Engineer: A phenylalanine on a target loop has several binder side chains gathered around it. The target is a cupredoxin from Tulasnella calospora MUT 4182.

Target sequence: MLFTTLLAPLALLALPFTEAKYRSKTHEVVVGGAAGLVYTPNVVYAQPGDYVRFHFQFKNHTVTQSSFDYPCTPLKGGFTSGFKPVAPDAKKSPTFKIKVHDTNVIWAHCEQVDHCPSGMVFAVNPPRRGNTFWKFLQKAKALAYDDYRKRSEIDEEPEEVSDIEERDINSRITGKAVDSESEE

Starting 67-residue minibinder: MTAAELFEDDDSPVLAGLSPEQKARVKEWGRRQRRRFAEQGRLALFEESAQNFAAYSAEEAYDLIFD

The two are predicted to dock like this:
Amino acid sequence: MLFTTLLAPLALLALPFTEAKYRSKTHEVVVGGAAGLVYTPNVVYAQPGDYVRFHFQFKNHTVTQSSFDYPCTPLKGGFTSGFKPVAPDAKKSPTFKIKVHDTNVIWAHCEQVDHCPSGMVFAVNPPRRGNTFWKFLQKAKALAYDDYRKRSEIDEEPEEVSDIEERDINSRITGKAVDSESEE
Amino acid sequence: MTAAELFEDDDSPVLAGLSPEQKARVKEWGRRQRRRFAEQGRLALFEESAQNFAAYSAEEAYDLIFD
Repeated sequence: MLFTTLLAPLALLALPFTEAKYRSKTHEVVVGGAAGLVYTPNVVYAQPGDYVRFHFQFKNHTVTQSSFDYPCTPLKGGFTSGFKPVAPDAKKSPTFKIKVHDTNVIWAHCEQVDHCPSGMVFAVNPPRRGNTFWKFLQKAKALAYDDYRKRSEIDEEPEEVSDIEERDINSRITGKAVDSESEE
Repeated sequence: MTAAELFEDDDSPVLAGLSPEQKARVKEWGRRQRRRFAEQGRLALFEESAQNFAAYSAEEAYDLIFD
């Protein structure tokens, strides 16, 4: 009787682990257009080194950094695209790009008259609890109602304190605007 | 053309042919935006932004701002 012993060497050669190379992503956002006074999407989750690129469409819009507490107020030292007016039949879409430097939240809005109080707000990396995007949106929309009430003078004196810059700094660990490349 | 010329000169591309009421409304808007940008230290960006409206007729620019 011949015994044929097949010794399979169980050499678990660790296959060389091919590390997947992370490539920075550019998150594309449509500003206005057929969707109306909105950013599409209005929330982005991004990694440090990523970009957010805004494509401006129909009407006149901005992307302007704000604080959570003051959704419709430009953040001192924050970014803005400036106004990007786009006719409904325009063949080109102006762009604006920001770089994401960390995972901290970035809040933004449109500065055009009535757009932010209509809910035209945006966020990068909003927290899922606490100061959520939903709360930011509701705060922006509450400004439309508050403006209506201010007109009645009966209800309140809108005597305000201008300390928003101090609080706004706490939410500003932010993407820095980069010059847009021409898309031509 | 400067933003001041663009939004203040009655004959500029963004004002020419508008009604007096429409012109006053655009001028007020332009002055308000210039002030907001100046308060942010961004007058150069406002100058650039203003030029974007010169690509349109005065009626188109008006509608883009207010409609």

What surrounds that ring?

Analyst: It is the target's F83, contacted by binder residues W29, Q33, F37, S49 and F53. All structures and binding changes here are computed predictions, not measurements. Each trial modifies the parent sequence, the best design up to that point.

Engineer: The first trial is F37Y/F53M. Binder F37 rests on target G82 and F83, and binder F53 on N60, F83 and P85. What happens?

Analyst: The pair underperforms in silico and is dropped. No reliable pose emerges, so the contacts cannot separate the added hydroxyl from the lost ring.

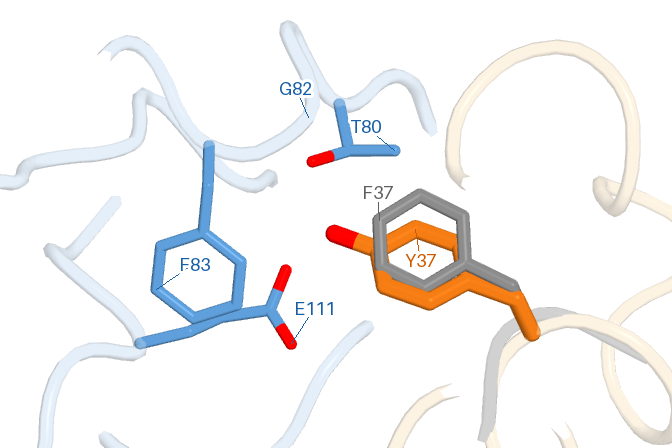
F37Y near target T80, G82, F83 and E111, with the old side chain gray, the new one orange and target residues blue. Each close-up shows one of several predicted models, with close polar atoms joined by dashes; the text follows the consensus of the predictions, so the two can differ.

Engineer: What about I65L? In the binder's fourth helix, I65 hydrogen-bonds through its backbone to target Q112.

Analyst: Predicted affinity is much higher, and L65 enters the parent sequence. The backbone bond persists, and binder F37 gains contact with target E111. Leucine generally suits a helix better than β-branched isoleucine, which may help, but the contacts hardly explain so large a gain.

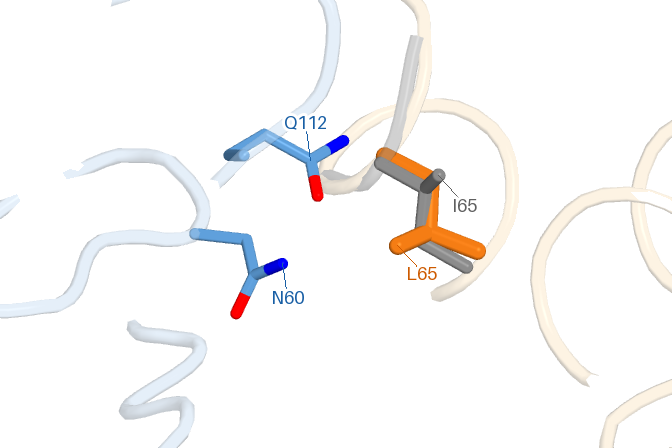
I65L beside target N60 and Q112, with the old binder laid onto the new pose.

Engineer: Next is F53Y/L64M. Alongside F53's contacts, binder L64 sits against target F58, K59, P85 and V86.

Analyst: The modelled interaction gets much weaker. Both new residues keep the old contacts and add hydrogen bonds to target N60, M64 through its backbone. But the pose moves: binder R42 trades target G78 and T80 for P74 and a salt bridge with E111, and F37 loses E111. The new bonds apparently fail to compensate, though neither replacement can be singled out.

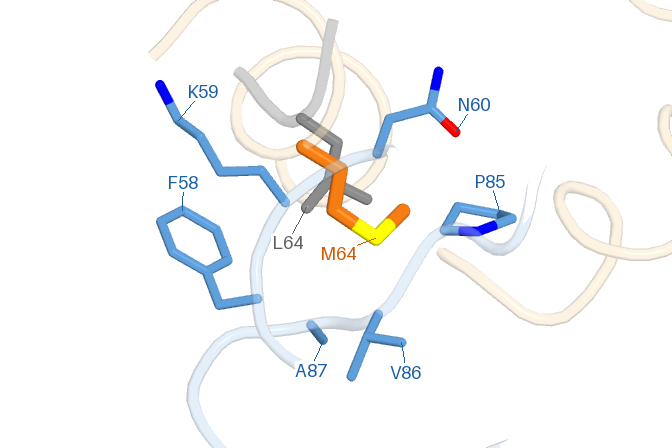
L64M among target F58, K59, N60, P85, V86 and A87.

Engineer: And R32K/R34A, at two arginines of the binder's second helix that have no steady target contact?

Analyst: Predicted affinity is lower. The new residues make no lasting contact either, yet the pose changes. The interface offers no clear reason.

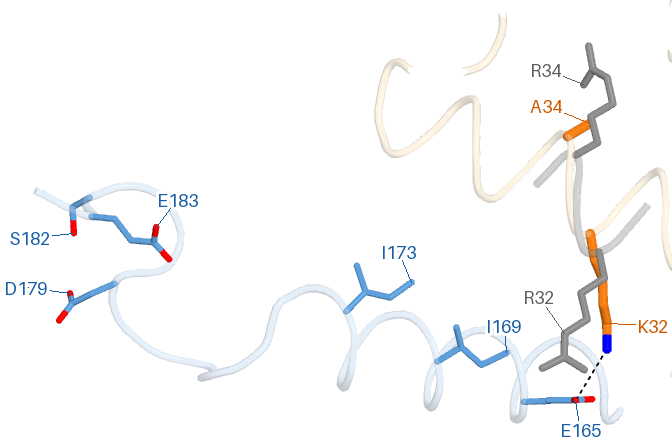
R32K/R34A with target E165, I169, I173, D179, S182 and E183.

Engineer: E39I is on the same helix, and E39 also has no regular partner on the target.

Analyst: It underperforms in silico. I39 finds no partner, and binder F37 loses target E111. A β-branched hydrophobe may suit this helix position less well than glutamate.

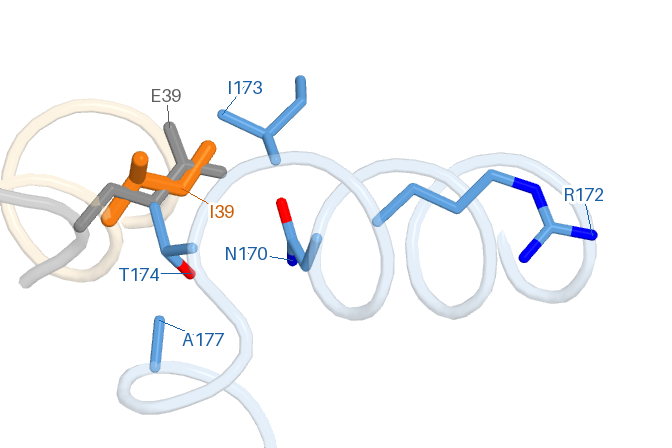
E39I with target N170, R172, I173, T174 and A177.

Engineer: How does L45Q/F53M fare? Both are in the binder's third helix, L45 lying on target T80 and G82, and F53 on N60, F83 and P85.

Analyst: The modelled interaction gets far weaker. In a shifted pose, Q45 only grazes T80, M53 keeps just P85, and binder R42 loses T80. Nonpolar packing thins at two places, which probably accounts for the drop.

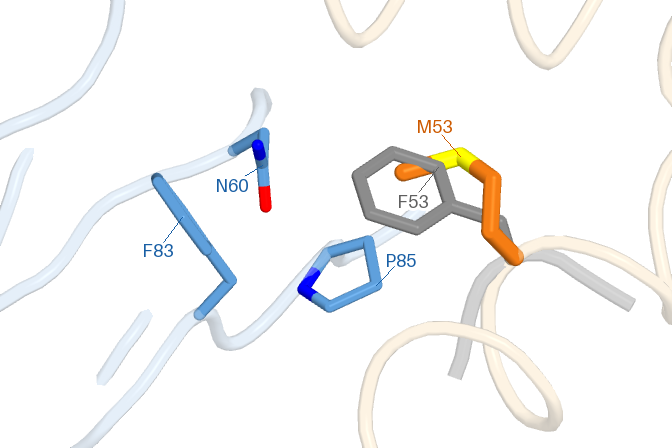
F53M beside target N60, F83 and P85.

Engineer: Take F37I alone. The binder's ring currently touches target G82, F83 and E111.

Analyst: Predicted affinity is much lower. The binder repositions, and I37 scarcely reaches F83. Being hydrophobic seems insufficient here: a broad, flat ring can lie over a glycine and meet another aromatic, while isoleucine is short and branched.

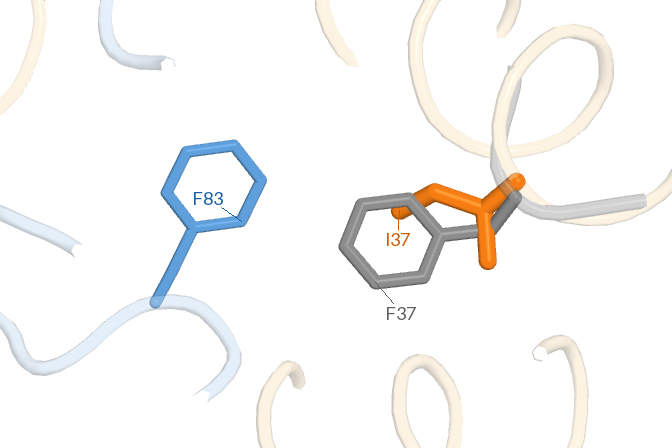
F37I beside target F83, with the old binder laid onto the new pose.

Engineer: What does S49L do? Binder S49 touches target F83 and hydrogen-bonds to its backbone.

Analyst: It underperforms badly in silico. No trustworthy pose is predicted, so any reason is a guess, but leucine lacks the hydroxyl and needs more room.

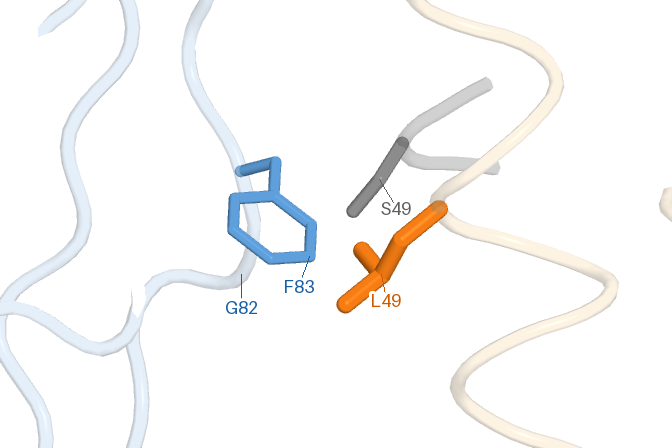
S49L beside target G82 and F83.

Engineer: And S49W, putting an aromatic ring in place of that same serine?

Analyst: Predicted affinity is far lower here too. W49 lies on target T80, G82 and F83, without the hydrogen bond. The pose shifts, binder Q33 loses F83, F37 loses E111, and R42 leaves G78 for P74 and E111. Both replacements suggest a tight spot suited to a small polar side chain.

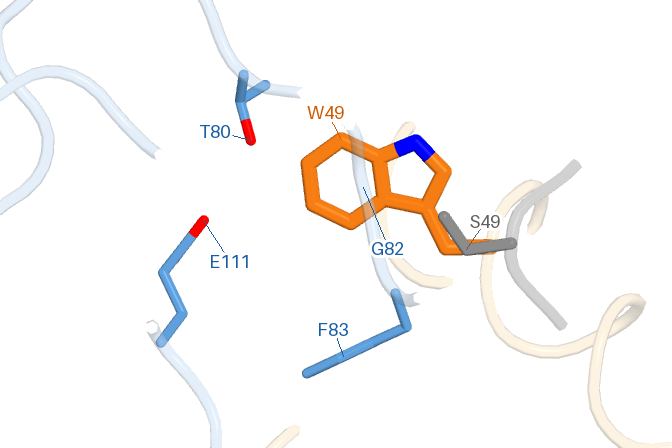
S49W among target T80, G82, F83 and E111.

Engineer: R34W/R35F replaces two binder arginines, neither in consistent contact with the target.

Analyst: The modelled interaction gets weaker. Neither ring settles on the target, the pose moves, and binder F37 loses target E111. Aromatic surface with no partner presumably offers little in return for that disturbance.

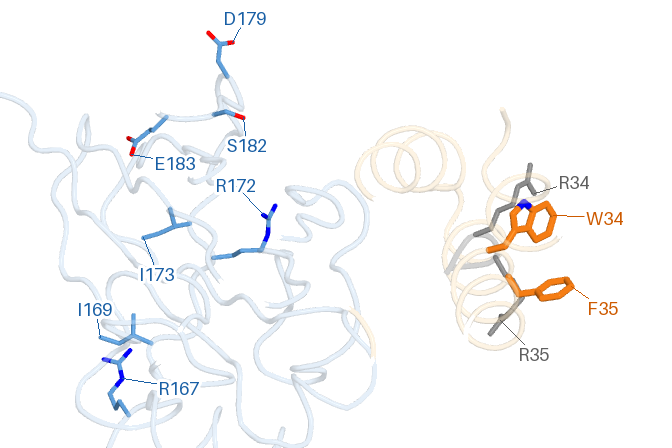
R34W/R35F with target R167, I169, R172, I173, D179, S182 and E183.

Engineer: What about L64K, where the binder's leucine meets target F58, K59, P85 and V86?

Analyst: It underperforms by a wide margin in silico. K64 touches P85, V86 and A87 and forms a backbone bond with N60, but gives up F58 and K59. As the pose shifts, binder R42 again abandons G78 and T80, and F37 loses E111. A charge probably suits this largely nonpolar patch poorly. Methionine came with a similar shift, so leucine's shape may matter too.

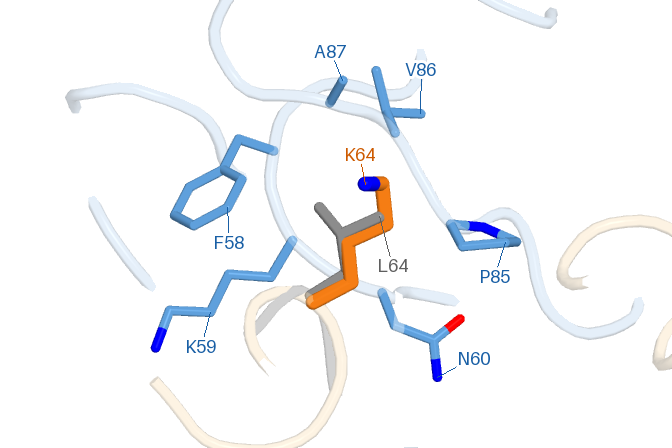
L64K among target F58, K59, N60, P85, V86 and A87.

Engineer: Now F53M by itself, replacing the ring that spans target N60, F83 and P85.

Analyst: Predicted affinity is lower. M53 holds only P85, and in the altered pose binder L45 gains target S81 while F37 loses E111. A flexible chain seems unable to cover what the ring does. The loss is milder than with L45Q/F53M, suggesting that L45Q carries its own cost.

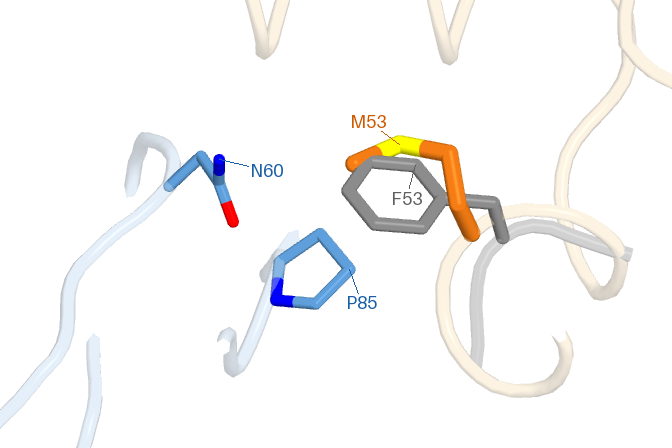
F53M beside target N60 and P85, with the old binder laid onto the new pose.

Engineer: T2K/A4Y alters the binder's N-terminus, where neither residue steadily touches the target.

Analyst: The modelled interaction gets much weaker. K2 and Y4 stay off the target as well, although the pose changes. The contacts leave this one unexplained.

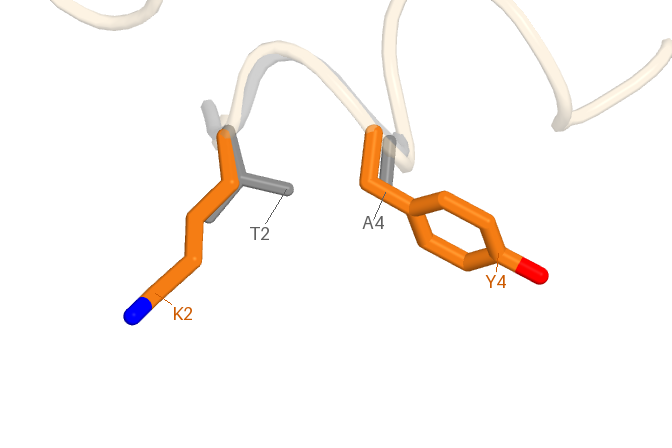
T2K/A4Y with the old binder laid onto the new pose and no target residue close enough to draw.

Engineer: A4G/F53V combines that noncontacting alanine with the binder ring on target N60, F83 and P85. What is the result?

Analyst: It underperforms in silico. G4 has no steady contact and V53 merely brushes P85. The binder shifts, with L45 gaining target S81, L65 gaining N60 and F37 losing E111. Valine is probably too short, though glycine could also loosen the first helix.

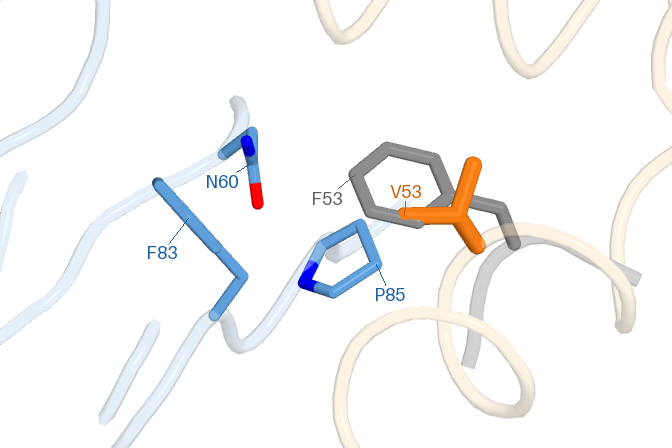
F53V beside target N60, F83 and P85.

Engineer: And Q33M? Binder Q33 leans on target F83 from the second helix.

Analyst: Predicted affinity is lower. M33 still contacts F83, while binder R42 loses target T80. Extra hydrophobicity brings no apparent benefit at this position, and the contacts say little about why.

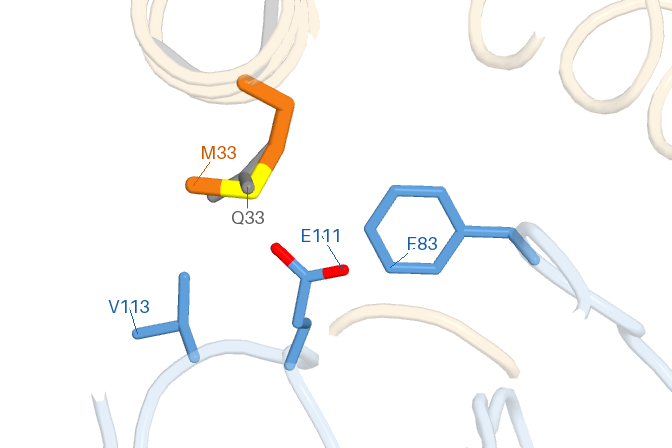
Q33M near target F83, E111 and V113, with the old binder laid onto the new pose.

Engineer: Consider R42I/L45F. Binder R42 hydrogen-bonds to the backbone of target G78 and touches T80, while L45 covers T80 and G82.

Analyst: The pair underperforms heavily in silico. The pose moves, leaving I42 on target P74 and F45 on T80 alone. Isoleucine cannot supply arginine's hydrogen bond, and phenylalanine may fit less snugly than leucine. Either could be responsible.

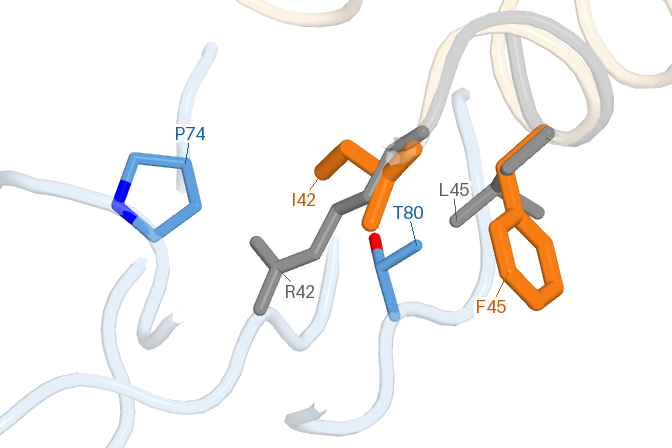
R42I/L45F beside target P74 and T80.

Engineer: What about Q40N/N52Q? Binder Q40 rests on target P74, and N52 touches P85 and hydrogen-bonds to the backbone of F83.

Analyst: The modelled interaction gets stronger, and both replacements join the parent sequence. N40 makes only glancing contact with P74, while Q52 keeps both of its predecessor's interactions. Binder F53 loses F83, and Y56 loses its backbone bond to target A87. The longer amide might reach F83 more comfortably, but the contacts don't explain the gain, and neither replacement is tested alone.

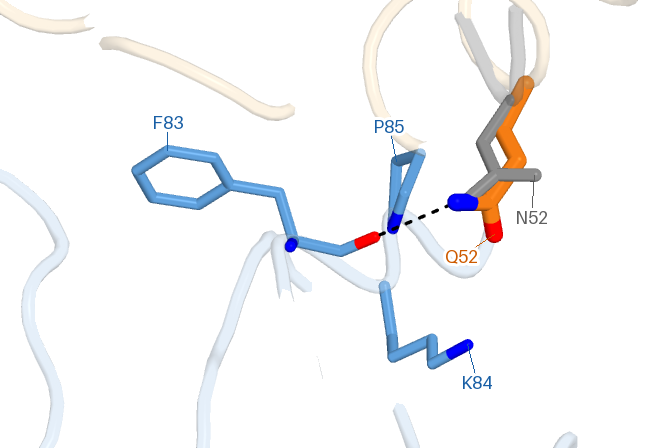
N52Q beside target F83, K84 and P85.

Engineer: Which design is best overall?

Analyst: The one carrying Q40N/N52Q/I65L. Its predicted affinity is much higher than the starting design's, and its interface is modelled with confidence.

Final sequence: MTAAELFEDDDSPVLAGLSPEQKARVKEWGRRQRRRFAENGRLALFEESAQQFAAYSAEEAYDLLFD

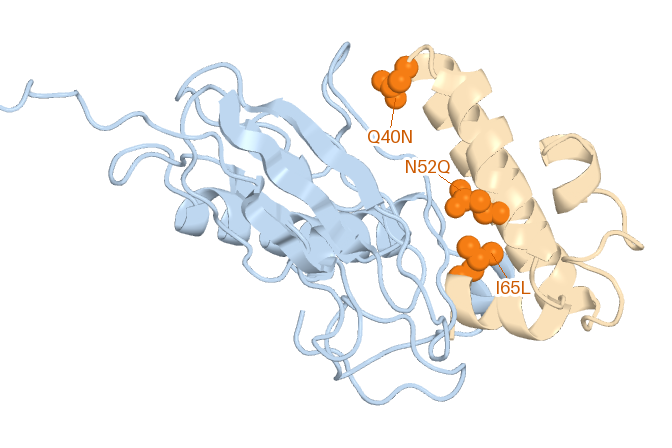
The final complex, with the target pale blue, the binder pale orange and side chains that differ from the start as orange spheres.

Engineer: So what does this target want from a binder?

Analyst: The predictions favor enclosing target F83 with binder W29, Q33, F37 and F46, while a small serine at 49 and an amide at 52 hydrogen-bond to its backbone. They favor phenylalanine at 37 over target G82 and F83, and at 53 against N60 and P85, with Y56 also covering P85. Leucine is preferred at 45 on target T80 and G82, at 64 by F58 and K59, and at 65, whose backbone bonds to Q112. Around the rim, binder R42 bonds to the backbone of target G78, and R36 and D67 form salt bridges with E111 and K59, although those two binder positions are never varied.

The predictions argue against bulk at binder position 49, nonaromatic residues at 37 or 53, a positive charge at 64 and, less certainly, a polar residue at 45. They also discourage adding hydrophobic side chains that have no partner on the target, since even positions outside the interface can lower predicted affinity.